# A nanobody against a DUF2283 domain-containing protein

Target sequence: MKMFYDPEVDALTIILVEDKAEESEEVLPNVIFDYSKDGKVISIEILKAKKTLEALENLNKLLEAVGRP

Starting nanobody, numbered sequentially along the chain: QVQLVESGGGLVQAGDSLRVSCAGSGFTFRGYTMGWFRQAPGKEREFVASIKSFGITYYADSVRGRFTISRDNAESMMYLQMNSLKPEDTAVYYCAAADPLSGIKLPPGKIDYWGQGTQVTVSS

Computed backbone of the complex, before any changes:
């Protein structure tokens, strides 16, 4: 797994597998999954990363609150 | 002002190799998904290959295994290495830039910037 952040464009890239992409999908706002031809996720791009990661953290806090006994 | 300038086209023989280049300026090159399209006489412009900022690539079936797309973000350059050229590869080759949200297949309607094109001619 290779991971790096580009501060000039505020983008986080995560390469899970070095393979050729067959398809890409914006699975959440500013979150892109790239898929191999067998349907596995090979890379993830997170655009506007500072704001996007903050939004994801807030969603996680909501899930924790709803899941409490 | 955004510019994409292709170079390296020419006349070659079938089976030869050729490398075409695209120089980008006036925008943050590193932040774009880049691609090559081509247009043969009497045909529609067709997708050839694309490359994301950090090197994930996608190829049209007709060129897969023969063509290699690459980029140099520090120099704002993209390249297409074309091996085992066929007469069917004869076309004007266009550099293209698209927002990363456009995906890797680069629908022509989602291209933000186009180059002027460079002619590649492959004789039999």
């Amino acid at each position: 797994m290779k991971m790096f952040y580009d501060p000039e464009v505020d983008a986080l890239t995560i390469i899970l597998v070095e393979d050729k992409a067959e398809e890409s999908e914006e699975v959440l706002p500013n979150v892109i999954f790239d898929y191999s031809k067998d349907g596995k996720v090979i890379s993830i791009e997170i655009l506007k990363a500072k704001k996007t990661l903050e939004a994801l953290e807030n969603l996680n806090k909501l899930l924790e609150a709803v899941g409490r006994p | 002002q955004v510019q994409l300038v292709e170079s390296g086209g020419g006349l070659v023989q079938a089976g030869d190799s050729l490398r075409v280049s695209c120089a980008g300026s006036g925008f943050t090159f590193r932040g774009y998904t880049m691609g090559w399209f081509r247009q043969a006489p009497g045909k529609e412009r067709e997708f050839v290959a694309s490359i994301k900022s950090f090197g994930i690539t996608y190829y049209a079936d007709s060129v897969r295994g023969r063509f290699t797309i690459s980029r140099d973000n520090a120099e704002s350059m993209m390249y297409l290495q074309m091996n085992s050229l066929k007469p069917e590869d004869t076309a004007v080759y266009y550099c293209a830039a698209a927002d990363p949200l456009s995906g890797i297949k680069l629908p022509p309607g989602k291209i933000d910037y186009w180059g002027q094109g460079t002619q590649v001619t492959v004789s039999s």

Every structure and every effect on binding described here comes from a computer model's assessment of the interface, and none has been measured.

## Round 1: F54M

The edit replaces Phe54, in the nanobody's CDR2, with methionine. The starting design has no reliable docked position, so we cannot say what the phenylalanine touches.

The swap is predicted to leave the stability of the complex about the same, and the starting design remains the incumbent. Met54 lies against the target's Phe4 and Thr13, a reasonable home for a nonpolar side chain, but this brings no evident advantage.

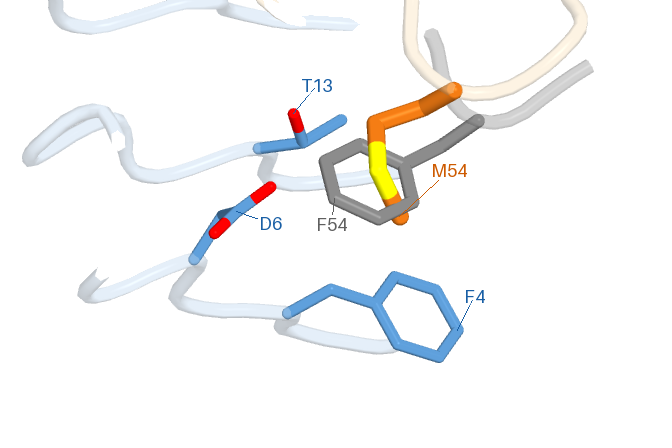
F54M beside target Phe4, Asp6 and Thr13, with the old side chain in gray, the new one in orange and target residues in blue. These views use one predicted model apiece and draw its polar contacts as dashes; only those that persist from model to model count as bonds in the text.

## Round 2: R30N

Arg30 in CDR1, whose contacts are likewise uncertain, becomes asparagine.

This edit is predicted to stabilize the complex, and it joins the incumbent. The binder's Asn30 hydrogen-bonds to Glu8 in a target loop. Arginine might seem the natural partner for a glutamate, so the gain probably reflects geometry: a short amide may fit where a long, flexible side chain does not.

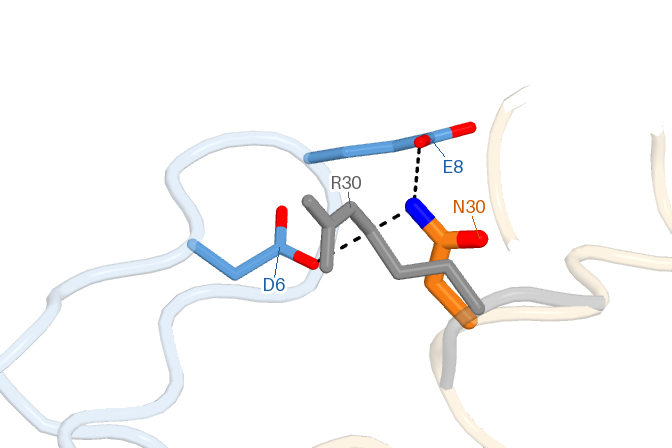
R30N with target Asp6 and Glu8.

## Round 3: S53R

Ser53 in CDR2 makes no consistent contact with the target, and here it becomes arginine.

The model predicts a less stable complex, so serine stays. The variant cannot be placed with confidence, which leaves no contacts to explain the loss. Arginine may simply be too bulky here.

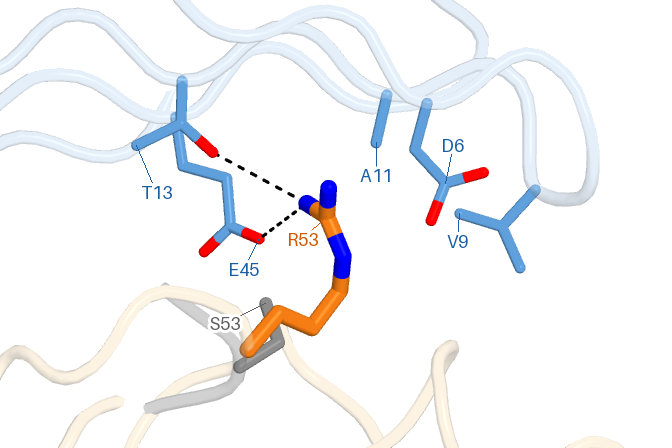
S53R near target Asp6, Val9, Ala11, Thr13 and Glu45.

## Round 4: K105R

Lys105 in CDR3 forms a salt bridge with the target's Glu23. The edit substitutes arginine.

Predicted stability hardly moves, and the incumbent keeps its lysine. Arg105 pairs with both Glu22 and Glu23 and hydrogen-bonds to the Glu22 backbone, while the binder's Phe54 loses contact with target Ile15. Either cation seems to serve this acidic stretch.

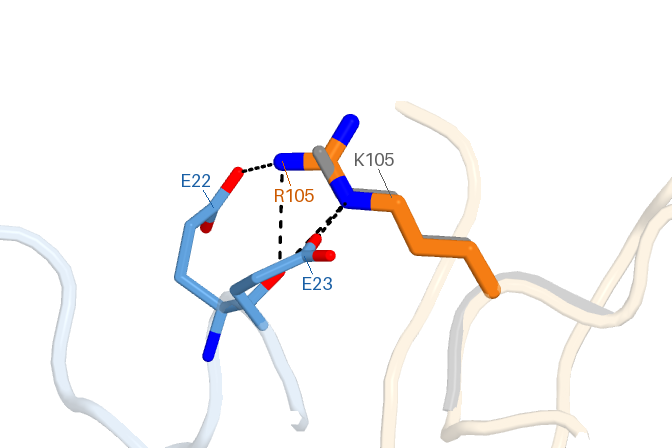
K105R with target Glu22 and Glu23.

## Round 5: L101K

Leu101 in CDR3 rests against the target's Glu26, Ile32 and Leu47. Lysine takes its place.

The change is predicted to stabilize the complex greatly and is carried forward. Lys101 still lies along Glu26 and Leu47, but now forms a salt bridge with Glu26 and both touches and hydrogen-bonds to the target's Asn30. Its contact with Ile32 goes, as does that of binder Phe54 with Ile15. Lysine probably suits this mixed surface because its hydrocarbon stem does some of leucine's job while its charged tip satisfies the polar neighbors.

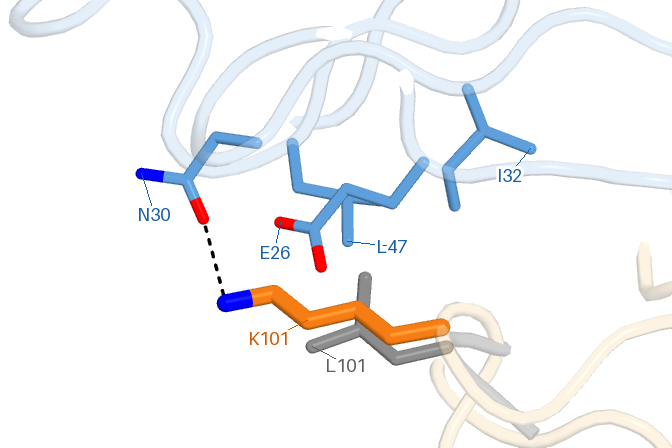
L101K among target Glu26, Asn30, Ile32 and Leu47.

## Round 6: N30L

In the incumbent, the binder's Asn30 now hydrogen-bonds to both Asp6 and Glu8 of the target. This round makes it leucine.

A large destabilization is predicted, and the edit is dropped. The model no longer settles on a binding mode. Leucine is close to asparagine in size but cannot donate a hydrogen bond, which suggests that a compact side chain here must also be polar.

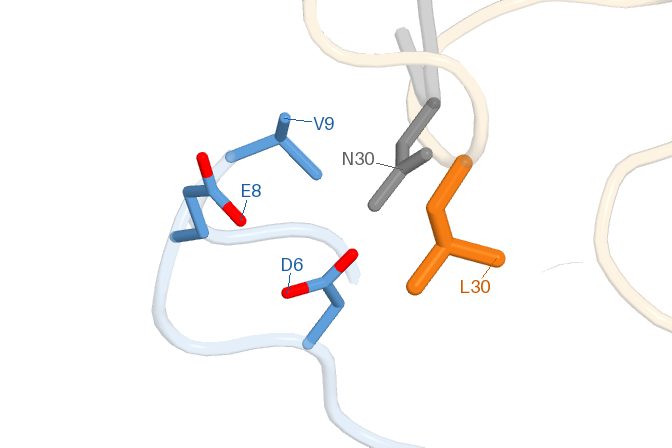
N30L near target Asp6, Glu8 and Val9.

## Round 7: T28E + I104V

Thr28 in CDR1 sits against the target's Glu8 and Val9, and Ile104 in CDR3 against Glu23. They become glutamate and valine, respectively.

Together they are predicted to destabilize the complex severely, and neither is kept. Val104 still touches Glu23, and Lys101 gains contact with Ile32. However, Glu28 brings a negative charge close to Glu8, and the binder's Asn30 loses its hydrogen bond to that residue. Repulsion is a plausible cause, though the shorter side chain at 104 may contribute.

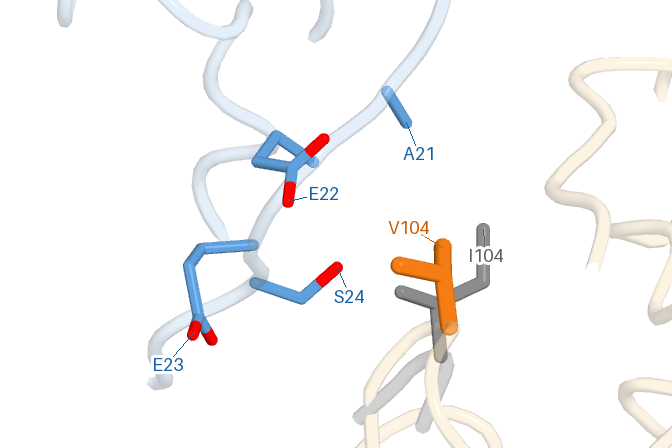
I104V beside target Ala21, Glu22, Glu23 and Ser24.

## Round 8: K101R

Arginine replaces Lys101, which contacts the target's Glu26, Asn30 and Leu47, with a salt bridge to the first and a hydrogen bond to the second.

The complex is predicted to be about as stable as before, so lysine stays. Arg101 preserves both polar interactions and the packing on Glu26 and Leu47, although it no longer packs on target Asn30 and comes near the positive Lys48. The binder's Ile104 also picks up contact with Ser24. What seems to count at 101 is a positive tip on a long stem.

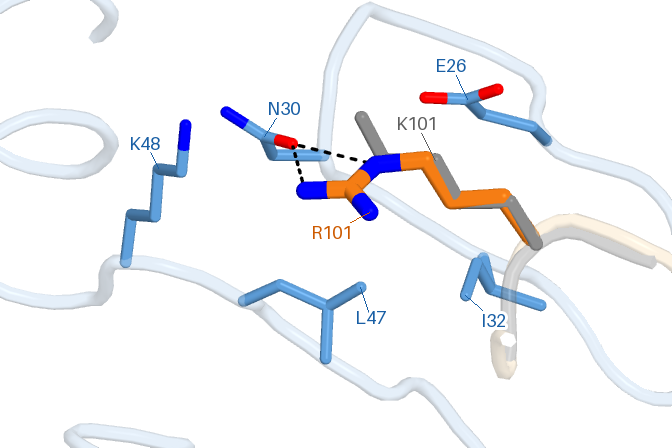
K101R with target Glu26, Asn30, Ile32, Leu47 and Lys48.

## Round 9: Y58D + G103E

Tyr58 in CDR2 leans on the target's Glu22, while Gly103 in CDR3 only grazes Ser24. They become aspartate and glutamate, respectively.

This pair is predicted to destabilize the complex sharply, and the incumbent stands. No dependable docking emerges. Both edits add negative charge near a target strand rich in glutamate, so repulsion is likely, but their effects cannot be separated.

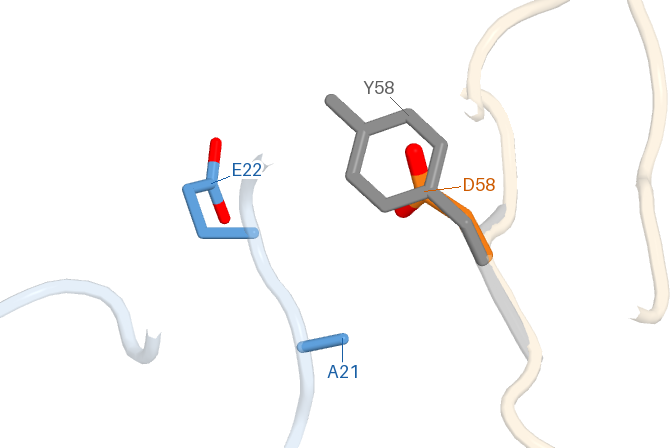
Y58D, with the variant superposed on the earlier design's pose, near target Ala21 and Glu22.

## Round 10: Y58E

Tyr58, with its ring against target Glu22, now changes alone, to glutamate.

The prediction is a much less stable complex with no well-defined arrangement, so tyrosine is retained. An acid at 58 is therefore enough for a large predicted loss. It removes the ring's packing surface and would probably repel Glu22, and either effect could matter.

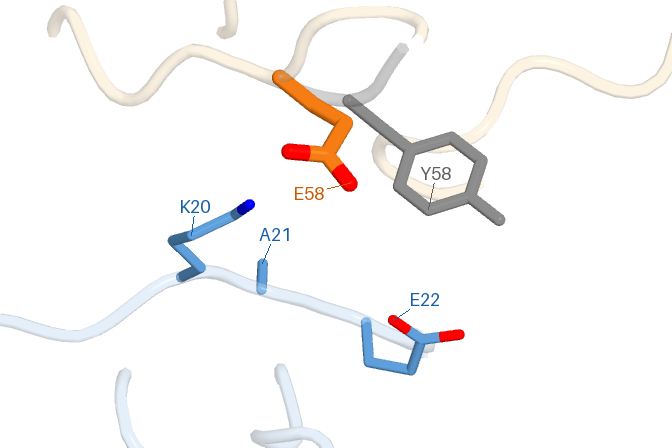
Y58E near target Lys20, Ala21 and Glu22.

## Round 11: K101Y + P107S

Tyrosine replaces Lys101, the partner of target Glu26, Asn30 and Leu47. Serine replaces Pro107, a CDR3 residue with no persistent target contact.

The combination is predicted to destabilize the complex heavily and is discarded. The binder's placement becomes uncertain. Losing the Glu26 salt bridge would fit the preference for lysine or arginine over leucine at 101, but removing the proline could also loosen the loop.

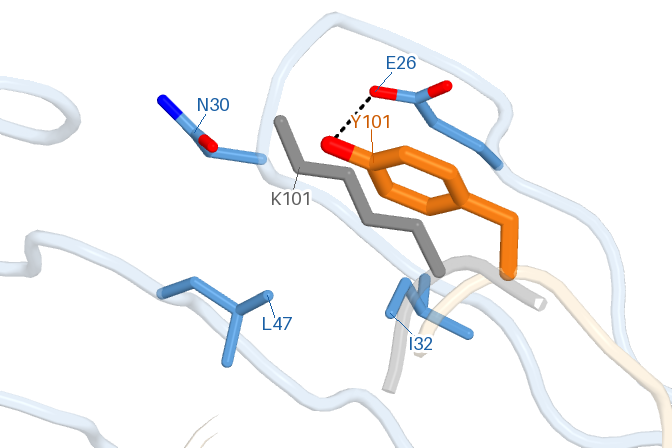
K101Y among target Glu26, Asn30, Ile32 and Leu47.

## Round 12: T28V + G31P

Both edits fall in CDR1. Thr28, against target Glu8 and Val9, becomes valine, and Gly31, which just brushes Val9, becomes proline.

Predicted stability falls steeply, and the incumbent is unchanged. Pro31 packs against Val9, and in CDR3, Lys101 gains contact with Ile32 and Ile104 with Ala21. Yet Val28 only skims Glu8 and Val9, and the binder's Asn30 loses its bond to Glu8. The missing hydroxyl or the stiffer backbone may shift CDR1 in a way that extra packing cannot offset.

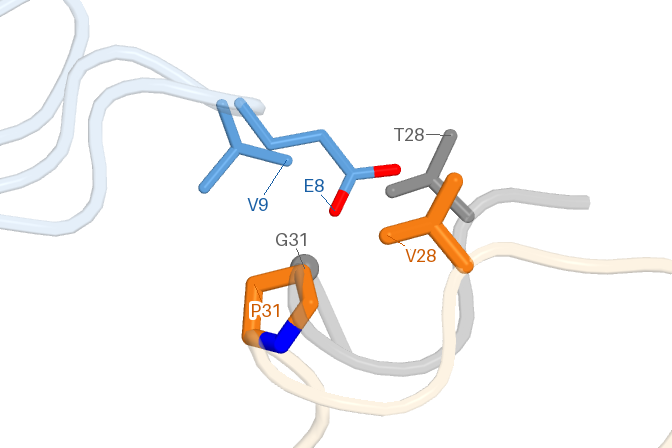
T28V + G31P beside target Glu8 and Val9.

## Round 13: F54L + G103Y

Phe54, which rests on the target's Phe4 and Thr13, becomes leucine. Gly103, at the edge of contact with Ser24, becomes tyrosine.

These edits are predicted to destabilize the complex markedly, and both are set aside. The model finds no convincing way to dock the variant. Since methionine was tolerated at 54 in the starting design, one might suspect the large ring replacing glycine, but neither edit is tested alone.

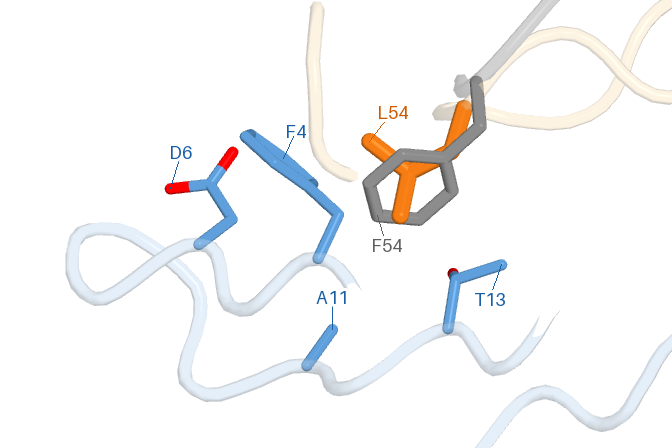
F54L near target Phe4, Asp6, Ala11 and Thr13.

## Round 14: F54V + K105R

Valine replaces Phe54 on the target's Phe4 and Thr13. Arginine replaces Lys105, which in this incumbent forms salt bridges with both Glu22 and Glu23.

The pair is predicted to stabilize the complex, and both edits enter the incumbent. Val54 keeps the same partners with a smaller side chain. Arg105 retains the salt bridges and adds a hydrogen bond to the Glu22 backbone. Elsewhere, the binder's Ile104 gains a backbone hydrogen bond to Ser24, while its Lys52 stops packing against Glu45.

CDR3 may now sit more snugly along the target strand. K105R alone made little difference in round 4, but that was before L101K, so we cannot assign the gain to the valine.

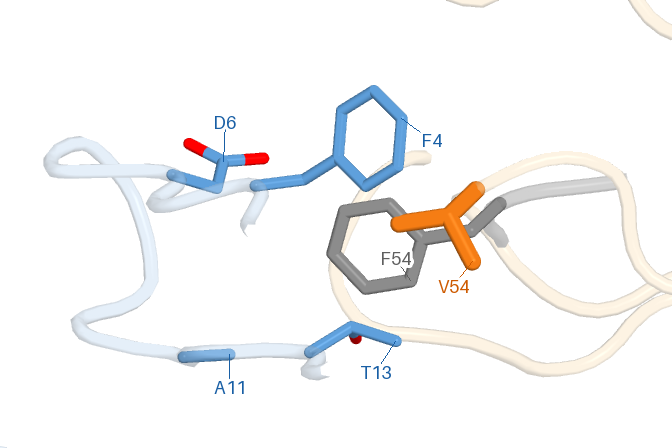
F54V with target Phe4, Asp6, Ala11 and Thr13.

## Round 15: K52L

Lys52 in CDR2 lies against the target's Asp34 and forms salt bridges with Asp34 and Glu45. The edit makes it leucine.

A far less stable complex is predicted, so lysine remains. The nanobody adopts a different pose, in which Leu52 makes only glancing contact with Ile32 and Leu47. The charge at 52 probably helps fix the binder's orientation on the target's strands.

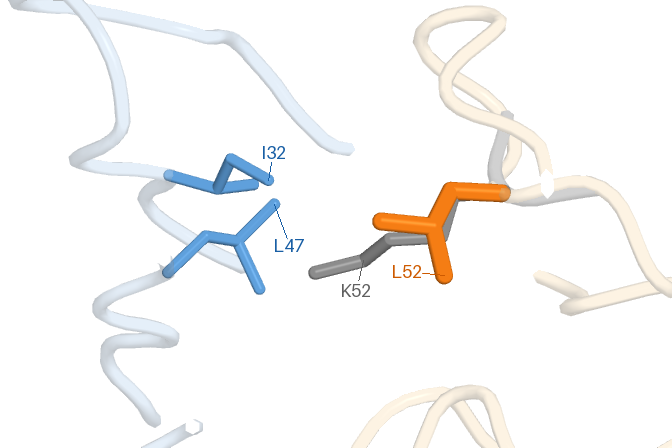
K52L, with the old binder superposed on the new pose, near target Ile32 and Leu47.

## Round 16: P100N

Pro100 in CDR3 packs against target Leu47 and here becomes asparagine.

The substitution is predicted to destabilize the complex substantially and is not adopted. Asn100 still touches Leu47, and the binder's Lys52 gains a hydrogen bond to Ser24 and packing on Glu45. But the neighboring Lys101 no longer packs against target Glu26 or Asn30. Proline's rigid backbone may be what holds that lysine in position.

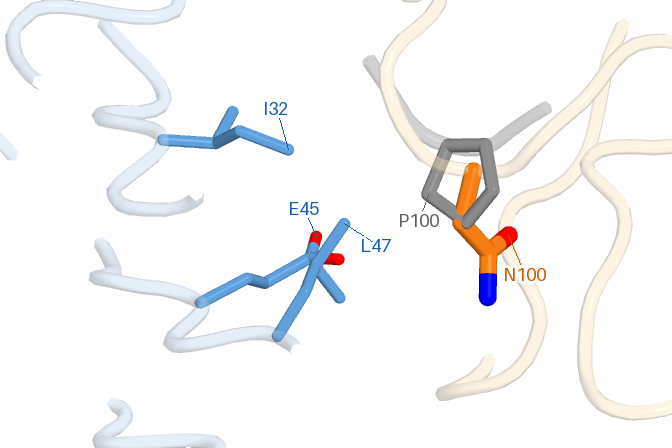
P100N near target Ile32, Glu45 and Leu47.

## Round 17: T28N + P100L

Thr28, against the target's Glu8 and Val9, becomes asparagine, and Pro100, against Leu47, becomes leucine.

Here the model predicts a large destabilization, and the incumbent holds. Leu100 reaches Glu45 as well as Leu47, and Ile104 gains contact with Ala21. Asn28, though, scarcely meets Glu8 and Val9, the binder's Asn30 loses its bond to Glu8, and Lys101 stops packing on the target's Asn30. Both loops show disturbances seen earlier, so either edit could be responsible.

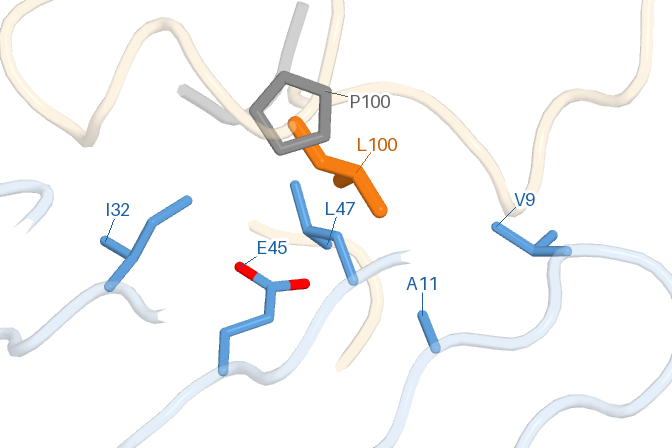
P100L near target Val9, Ala11, Ile32, Glu45 and Leu47.

## Round 18: G31D + T57I

Gly31 in CDR1 lightly touches the target's Val9, as Thr57 in CDR2 does Ala21. They become aspartate and isoleucine, respectively.

The two are predicted to destabilize the complex strongly, and neither is retained. The variant has no trustworthy pose, so contacts offer no explanation. Asp31 could be repelled by the target's Asp6, or either larger side chain could crowd the interface.

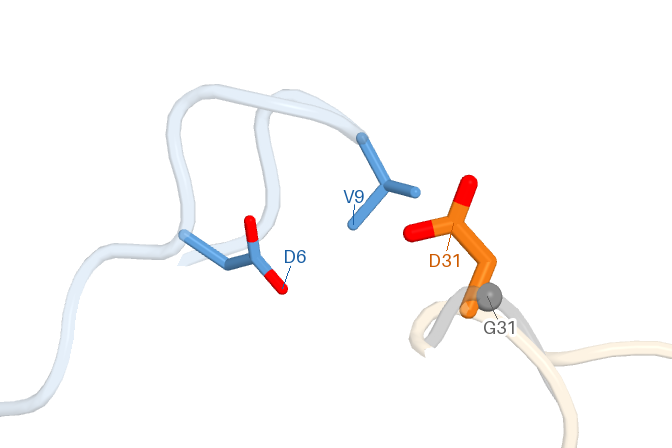
G31D, with the variant superposed on the earlier design's pose, near target Asp6 and Val9.

## What this target wants

The best design is the incumbent from round 14, carrying R30N + F54V + L101K + K105R. It has a confidently modelled interface and is predicted to form a far more stable complex than the starting nanobody.

Final sequence: QVQLVESGGGLVQAGDSLRVSCAGSGFTFNGYTMGWFRQAPGKEREFVASIKSVGITYYADSVRGRFTISRDNAESMMYLQMNSLKPEDTAVYYCAAADPKSGIRLPPGKIDYWGQGTQVTVSS

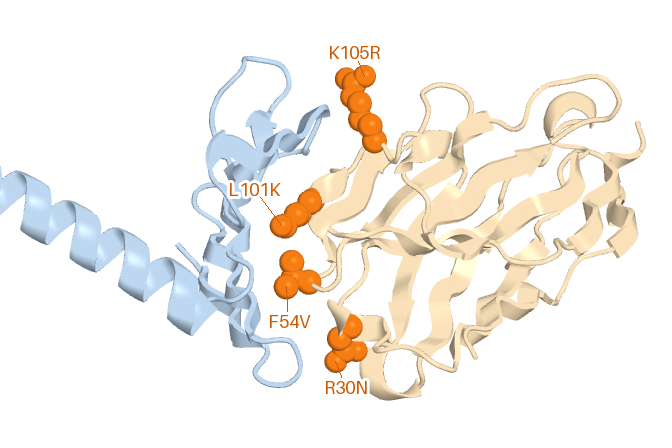
The final complex, with the target in pale blue, the binder in pale orange and side chains that differ from the start as orange spheres.

The predictions favor positive charges placed against particular target acids. Binder Lys52 bridges Asp34 and Glu45, lysine or arginine at 101 pairs with Glu26 while lying along Leu47, and a cation at 105, finally arginine, meets Glu22 and Glu23. Positive charge is not favored everywhere: serine is preferred to arginine at 53, and binder position 30 does best with asparagine, which hydrogen-bonds to Asp6 and Glu8.

Around these polar anchors, the favored design packs Thr28 on the target's Glu8 and Val9, a nonpolar Val54 on Phe4 and Thr13, Tyr58 on Glu22 and Pro100 on Leu47. Ile104 rests on Glu23 and makes a backbone hydrogen bond to Ser24.

The predictions argue against leucine at binder positions 30, 52 or 101, an acid at 58, and replacing Pro100. Every variant that adds an acid, changes Thr28, or replaces Gly31 or Gly103 also fares much worse, although much of that evidence comes from paired edits. Extra nonpolar contact does not appear to make up for disturbing the polar anchors.